User: How can a small protein grip a surface where acids, arginines and exposed backbone lie among hydrophobic patches? The target is cis-3-chloroacrylic acid dehalogenase from Mycobacteriaceae, and the binder is a 63-residue minibinder.

Target sequence: MPVYQCYSPRGLLTVSAKSKIAQEMTTMYCDATGAPAAWVKVLFHELTVGDCFVAGRPATQSLILGSTRQGRSLETRQAMLRELAQIWTRNSGQPEADLWISIAEVDPTNVMDSGLFIPESGHEHEWFEQNRARLADLGIAV

Starting binder: SVDFGAARRESQRLVKEAQKIYKEFEKIMKKYGGKMSKKELKKHKKERKKKAQPLYSKIFDLW

Computed backbone of the complex, before any changes:
């Protein structure tokens, strides 16, 4: 269910670097949570002169605005933050000093993905039966 | 420290267990489905739900 919105200076990332970052963020989230890869979205936004300010002054920085379902432990959330920083730095060459990352906790009942809400607690079985074909089309086999 | 991969492995294990329950029900339906009363069919569906629901609940606790 996460969306990773990645803001970077124009010219920092090639298309190949963006692809590697997106794949590694997806793998990290799936490994940390068990969630299907289809629930992970990664977006890239390039910043030009006049688009980024720090302390009220023009600056060059990258920002990753992420999310996760509420209820993950602090230990898990901080491990995700550290891994996001490592994924970014090794694929961009940008130092951590120029990177800002957040993970917002999201109430999963406030999310609709591909026309699906999460199942109601206690009704997961019916939800999977009703949505099996659509989930299979998304690459989610249950 | 956090073991990245543990949740993925547990999710895969739970999914395989749930699939096994579904496969067992499909075997019953293939062999006897046309010969069952409505009451017998409802009993089998209730039994499948009883077995599968805890696994699906755990899966969504991870996801």
């Amino acid at each position: 269910m996460p969306v990773y919105q990645c803001y970077s200076p124009r010219g920092l990332l090639t298309v190949s670097a963006k692809s590697k970052i997106a794949q590694e963020m997806t793998t990290m989230y799936c490994d940390a949570t068990g969630a299907p890869a289809a629930w992970v979205k990664v977006l890239f936004h390039e910043l030009t002169v006049g688009d980024c300010f720090v302390a009220g002054r023009p600056a060059t920085q990258s920002l990753i605005l992420g999310s996760t379902r509420q209820g993950r432990s602090l230990e898990t959330r901080q491990a995700m933050l550290r891994e996001l920083a490592q994924i970014w730095t090794r694929n961009s060459g940008q130092p951590e000093a120029d990177l800002w990352i957040s993970i917002a906790e999201v109430d999963p009942t406030n999310v609709m993905d591909s026309g699906l809400f999460i199942p109601e607690s206690g009704h997961e079985h019916e939800w999977f039966e009703q949505n099996r074909a659509r989930l299979a089309d998304l690459g989610i086999a249950v | 420290s956090v073991d990245f991969g543990a949740a993925r492995r547990e999710s895969q294990r739970l999914v395989k267990e749930a699939q096994k329950i579904y496969k067992e029900f499909e075997k019953i339906m293939k062999k006897y489905g046309g010969k069952m009363s409505k009451k017998e069919l409802k009993k089998h569906k209730k039994e499948r739900k009883k077995k599968a629901q805890p696994l699906y609940s755990k899966i969504f606790d991870l996801w």

Model: It has to cover those patches while finding partners for the polar groups it buries. The binder's opening loop and first helix lie along target residues M28 to G34 and reach V142. Its second helix runs past target G122 to R132, ending near R69 and R72. All structures and effects on binding here are computed predictions, not measurements.

User: Would V15->A + Y22->R in the binder be predicted to help or hurt the interaction?

Model: Help. In the first helix, A15 withdraws from target V142, while R22 hydrogen-bonds to that residue's backbone despite lying beside the positive R132. Binder Q19 gains a backbone partner in target A141. Better polar pairing with the target's tail may explain the gain. Both swaps enter the parent sequence, the best design so far.

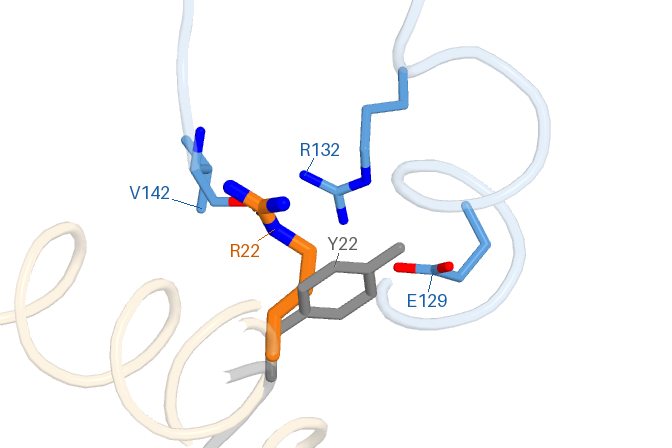
Y22->R beside target E129, R132 and V142, with the old side chain gray, the new one orange and target residues blue. These views use one predicted model apiece and draw its polar contacts as dashes; the text goes by what most predictions agree on, which may be fewer bonds.

User: Is predicted binding gained or reduced with Y56->R + F60->M?

Model: Reduced. In the second helix, R56 forms a salt bridge with target E129 but gives up the tyrosine's hydrogen bond to R132. M60 stays against target P119 and F128 but loses W127 and a backbone bond to R69. Either swap could be responsible.

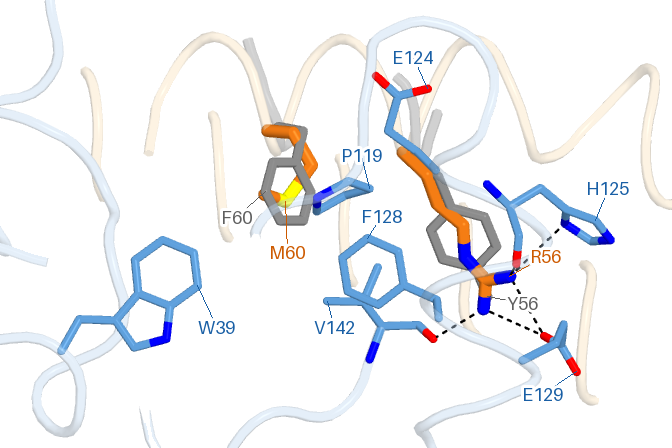
Y56->R + F60->M near target P119, H125, F128 and E129.

User: True or false: F4->R + Q53->L would outperform the parent sequence in predicted binding.

Model: False, it would underperform. In the opening loop, R4 trades hydrophobic contact with target M28, A32, A79 and M80 for a salt bridge to E83. L53 cannot make glutamine's hydrogen bonds to target E124 and H125. Each side chain seems mismatched to its surroundings.

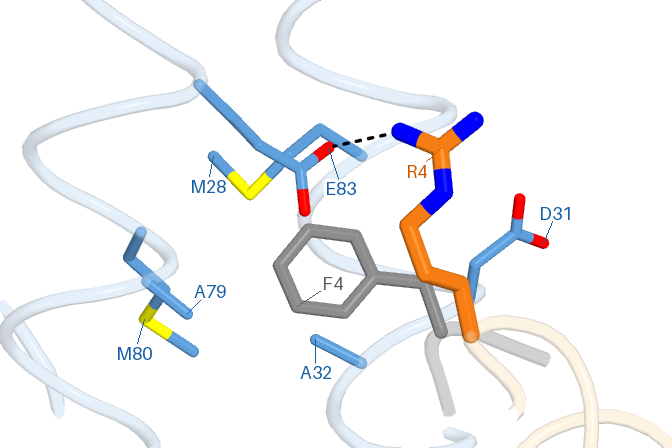
F4->R among target M28, A32, A79 and E83.

User: Is R22->A + S57->T a predicted improvement?

Model: No, it's a step backward. Alanine is too short to keep R22's contacts with target R132 and V142. T57 adds a hydrogen bond to target E124, which apparently does not compensate.

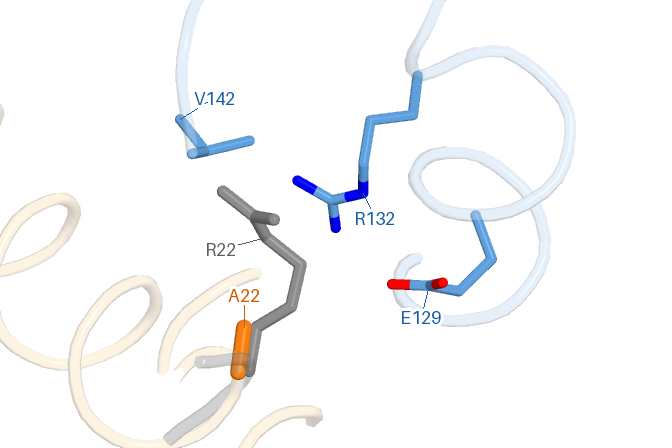
R22->A beside target R132 and V142.

User: Is R22->S + D61->G expected to be deleterious to binding?

Model: Yes, severely, and the model cannot place the binder reliably. Serine probably cannot reach target V142 as R22 does. D61 only grazes target R69, but glycine could loosen the end of the second helix.

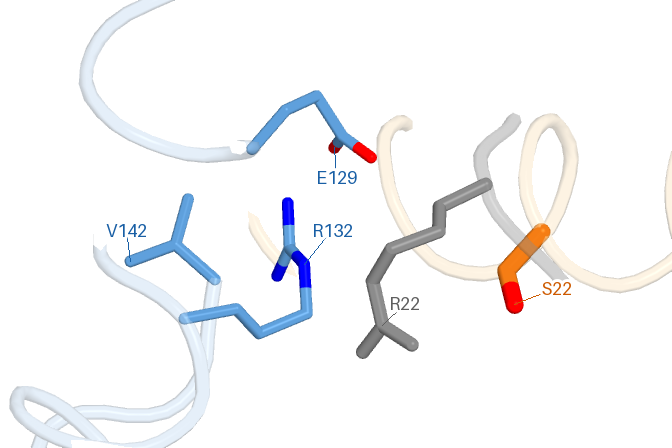
R22->S overlaid on the parent's pose, near target R132 and V142.

User: Is the interaction likely to be reinforced by R8->E + L62->F?

Model: No, it is likely badly undermined, with no trustworthy pose. Binder R8 forms a salt bridge with target D31, which glutamate would be expected to repel. L62 bonds to target R72 through its backbone, so the effect of a bulkier ring is unclear.

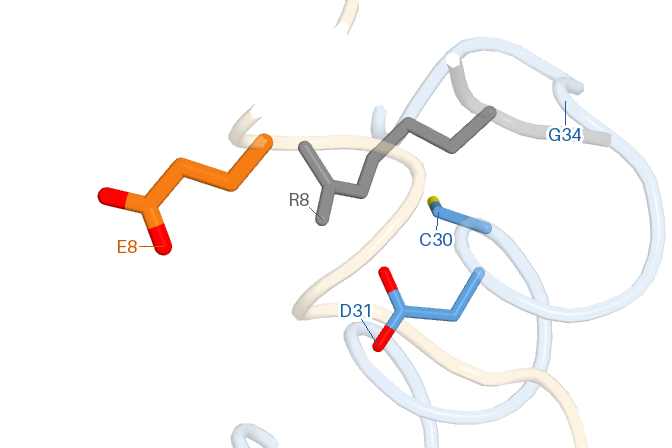
R8->E overlaid on the parent's pose, near target C30, D31 and G34.

User: Would V2->I + A7->G help or hurt?

Model: Hurt, by prediction. I2 adds target T76 to its contacts with E75 and A79. G7 gains a backbone bond to target D31 but no longer rests on T33. Glycine may destabilize the first helix, though the contacts alone do not settle it.

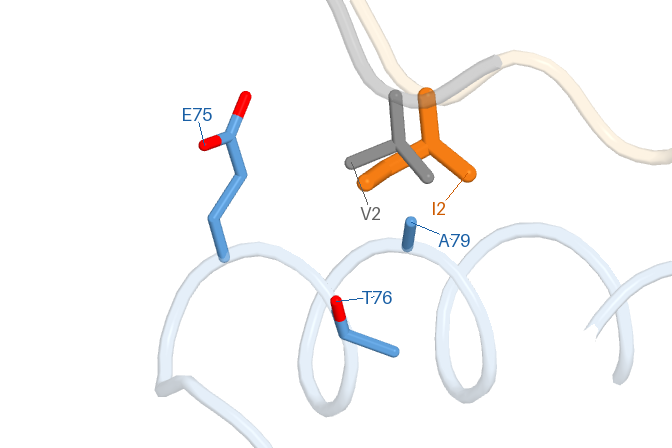
V2->I against target E75, T76 and A79.

User: Is binding gained or reduced with S1->A + F4->Y + S11->P + L62->A?

Model: Greatly reduced in the prediction, which finds no dependable pose. Proline is a natural suspect, since it disrupts helices and removes the hydroxyl that S11 offers to the backbone of target G34. Y4 also brings a polar group to a largely hydrophobic patch, and no swap is tested alone.

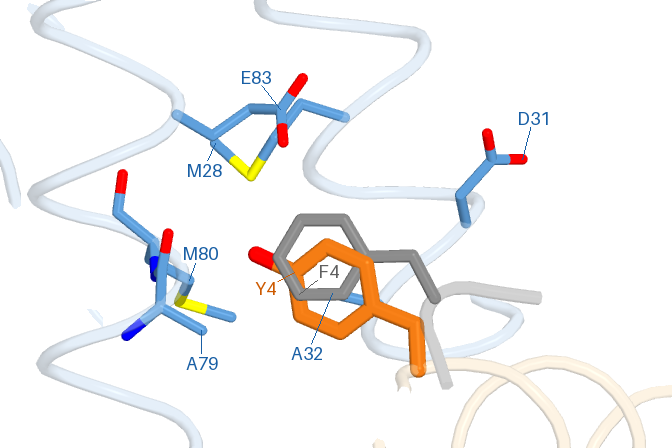
F4->Y near target M28, A32, A79 and M80.

User: True or false: R8->L + L62->I would bind better than the parent sequence.

Model: False, it is predicted to underperform. L8 touches target G34 but forfeits the salt bridge to D31, while I62 keeps the backbone bond to target R72. The missing charge pair is the more visible explanation.

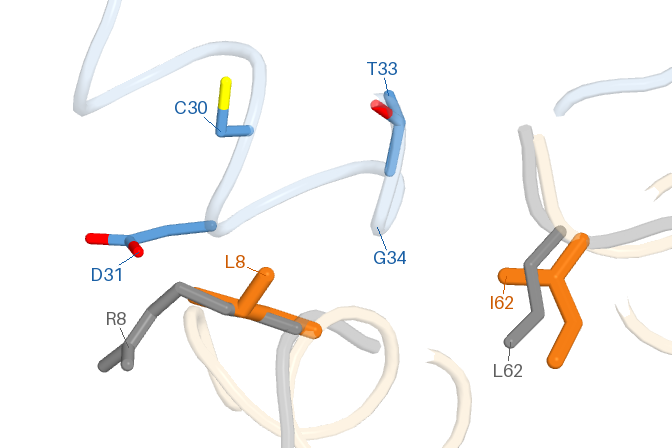
R8->L + L62->I near target D31, T33 and G34.

User: Is A52->N + S57->G an improvement for binding?

Model: No, it's a large predicted step backward, and the pose becomes uncertain. A52 and S57 only brush target H125 and E124, so lost contacts explain little. Asparagine and glycine both favor helices poorly and may unsettle the second helix.

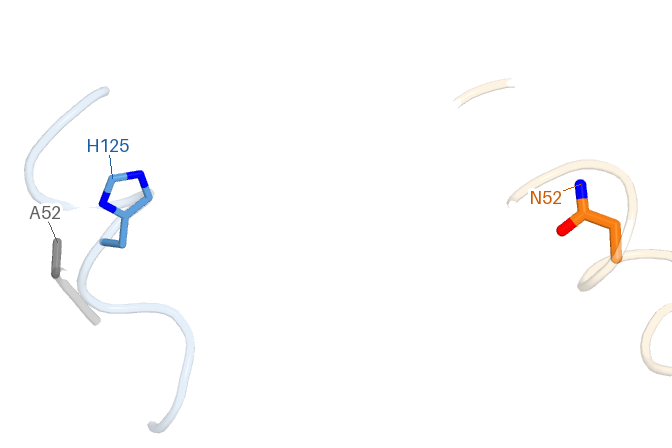
A52->N overlaid on the parent's pose, beside target H125.

User: Is R48->Y + Y56->E deleterious to binding?

Model: No, it is predicted to be advantageous. Y48 replaces a salt bridge to target E129 with a hydrogen bond, lies against H125 and removes a positive charge near R132. E56 loses the tyrosine's contacts with target E124, R132 and V142 but hydrogen-bonds to H125. Closer engagement of that histidine may be the benefit. Both swaps join the parent sequence.

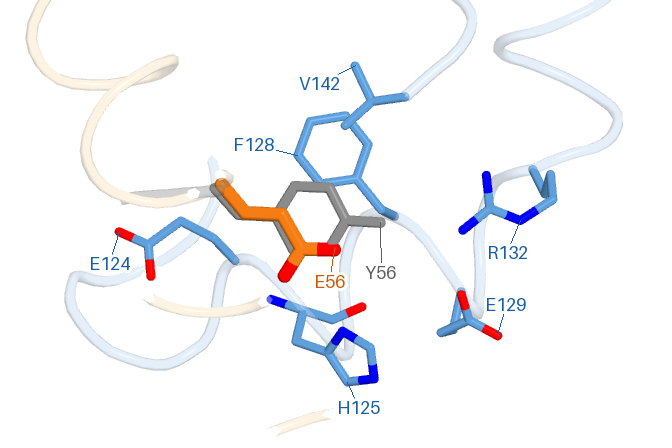
Y56->E among target H125, F128, E129 and R132.

User: Is the interaction likely to be reinforced by R22->M + Y48->N?

Model: No, it is likely much weakened. M22 shifts to target H125 and has no donor for the V142 backbone. The shorter N48 hardly reaches H125 and loses the bond to target E129. Both positions seem to benefit from length combined with a polar tip.

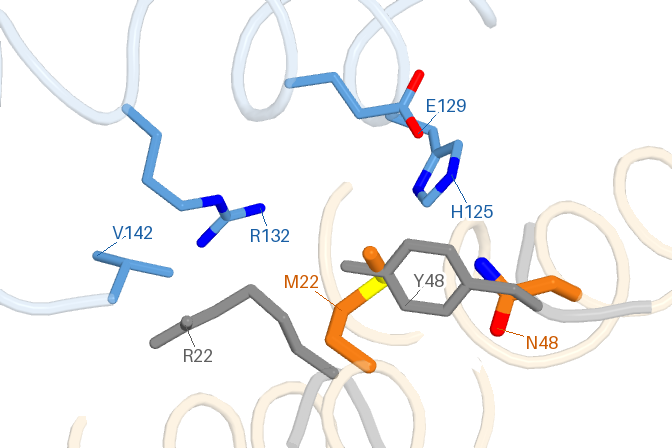
R22->M + Y48->N near target H125, E129, R132 and V142.

User: Would V2->N + G5->T + S57->G + L62->A help or hurt?

Model: Hurt, and by a wide predicted margin. N2 leaves target E75 and A79, and T5 touches D31 without glycine's backbone bond. A62 keeps its backbone bond to target R72 but loses the one to R69. G57 still skims target E124 and may soften the helix. The blame cannot be divided.

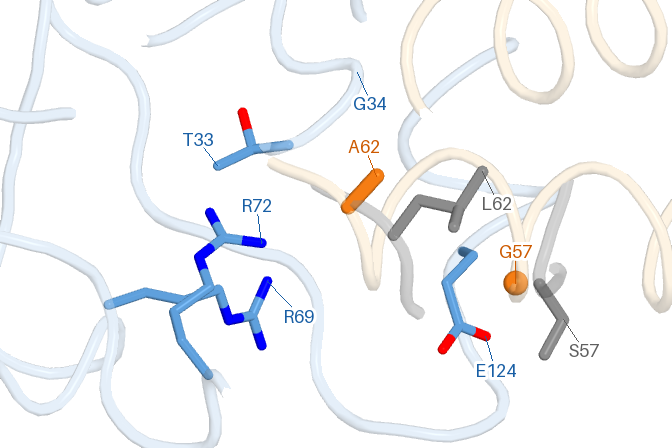
L62->A + S57->G near target R69, R72 and E124.

User: Is binding gained or reduced with F4->M + A52->S + E56->Y + F60->M?

Model: Gained, in the model. S52 adds a hydrogen bond to target H125. The restored Y56 spans target E124, H125, F128 and V142, bonding to R132 and the V142 backbone. Both methionines cover less than the rings they replace: M4 keeps target M28 and A32, and M60 keeps P119, E124 and F128. Positions 52 and 56 plausibly supply the gain, though neither is isolated. All four swaps enter the parent sequence.

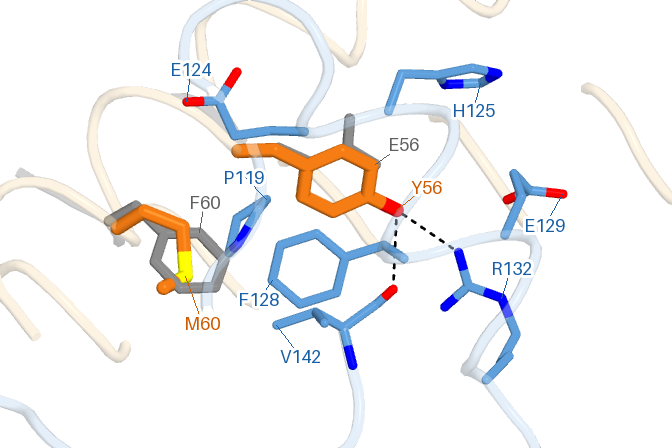
E56->Y + F60->M among target P119, H125, F128, R132 and V142.

User: True or false: A7->L + M60->Y would outperform the parent sequence.

Model: False, it would be expected to underperform. L7 adds contact with target A32, but neighboring binder R8 loses its backbone bond to D31. Y60 moves from target E124 and F128 toward R69, I118 and W127. The extra bulk may displace useful contacts.

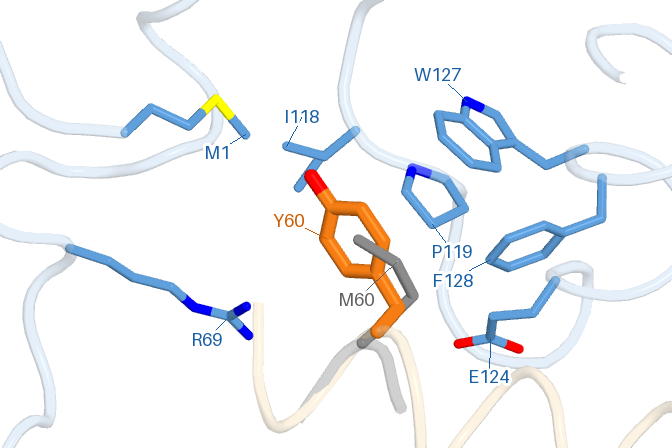
A7->L is paired here with M60->Y, of which only M60->Y is shown, near target R69, I118, P119 and W127.

User: Is M4->F + I21->V an improvement?

Model: No, it's predicted to be on par, so the parent sequence stands. F4 regains target A79 and E83, while position 21 stays clear of the target with either residue. This suggests that methionine and phenylalanine serve about equally at position 4.

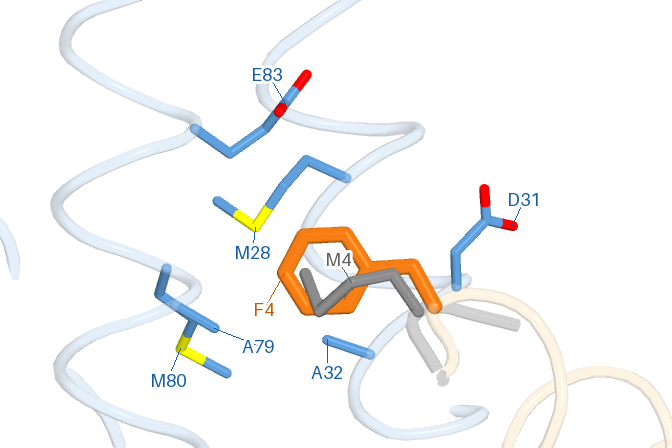
M4->F among target M28, A32, A79 and E83.

User: Is V2->S + S11->R + A15->V + L62->M deleterious to binding?

Model: Yes, strongly so in the prediction. S2 loses target E75 and A79, and M62 loses the backbone bond to R69. R11 keeps the bond to target G34 and reaches P36. V15 presses on target A141 while binder Q19 loses its bond there, perhaps through crowding.

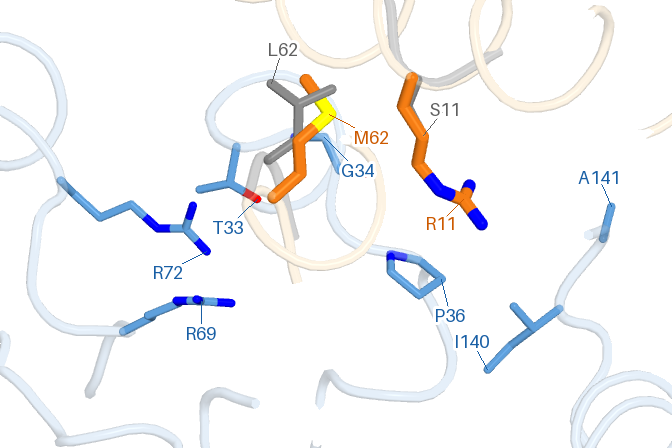
L62->M + S11->R near target G34, P36, R69 and R72.

User: Is the interaction likely to be reinforced by A7->G + S11->R + H44->L + L62->M?

Model: No, likely undermined. G7 trades target T33 for a backbone bond to D31, M62 again loses R69, and position 44 stays off the interface. R11 holds target G34, but binder W63 loses it, possibly displaced by the larger side chain.

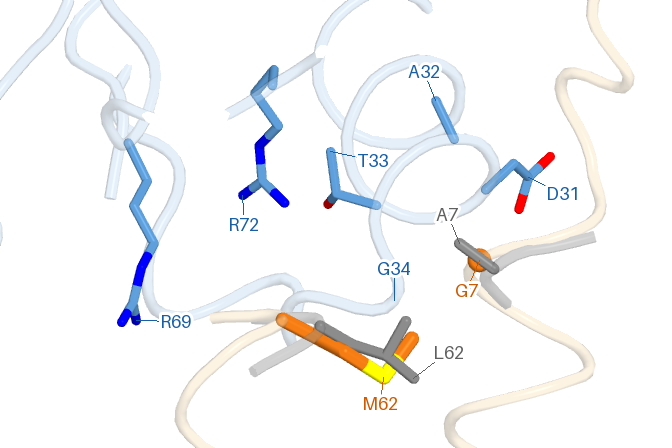
A7->G + L62->M near target D31, T33, R69 and R72.

User: Which design is best overall?

Model: The current parent sequence, which has a confident modelled interface and is predicted to bind far better than the start. It carries F4->M + V15->A + Y22->R + R48->Y + A52->S + F60->M.

Final binder: SVDMGAARRESQRLAKEAQKIRKEFEKIMKKYGGKMSKKELKKHKKEYKKKSQPLYSKIMDLW

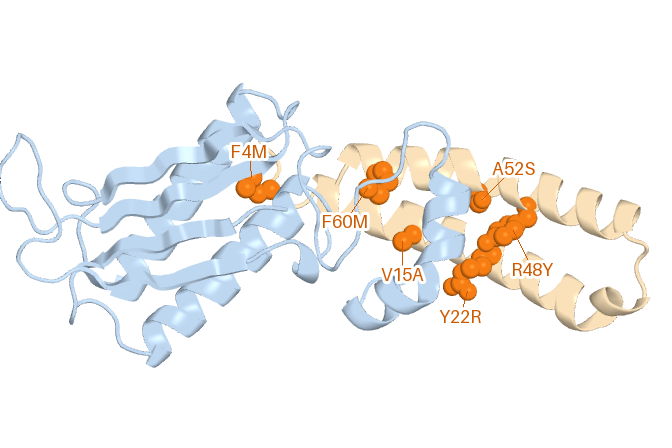
The whole final complex, with the target pale blue, the binder pale orange and side chains that differ from the start as orange spheres.

User: What does this target want from a binder?

Model: The predictions favor hydrophobic side chains in the opening loop: valine at 2, and methionine or phenylalanine at 4. Along the first helix they favor small residues at 7, 11 and 15, with A7 on target T33 and S11 bonded to G34. R8 supplies a positive charge for target D31, while Q19 and R22 offer long hydrogen-bond donors to the backbone of A141 and V142.

On the second helix, they favor Y48, S52, Q53 and Y56 making hydrogen bonds around target E124 to R132, K49 pairing with E126, and a hydrophobic residue at 60 against P119 and F128. Every variant lacking L62 fares worse. W63, never varied, contacts target G34 to P36, F128 and I140.

The predictions argue against removing the charge at 8, shortening 22 or 48, and putting glycine or proline in the helices. New salt bridges at 4 or 56 do not ensure a gain either. Since every trial combines swaps, each single-residue preference remains an inference.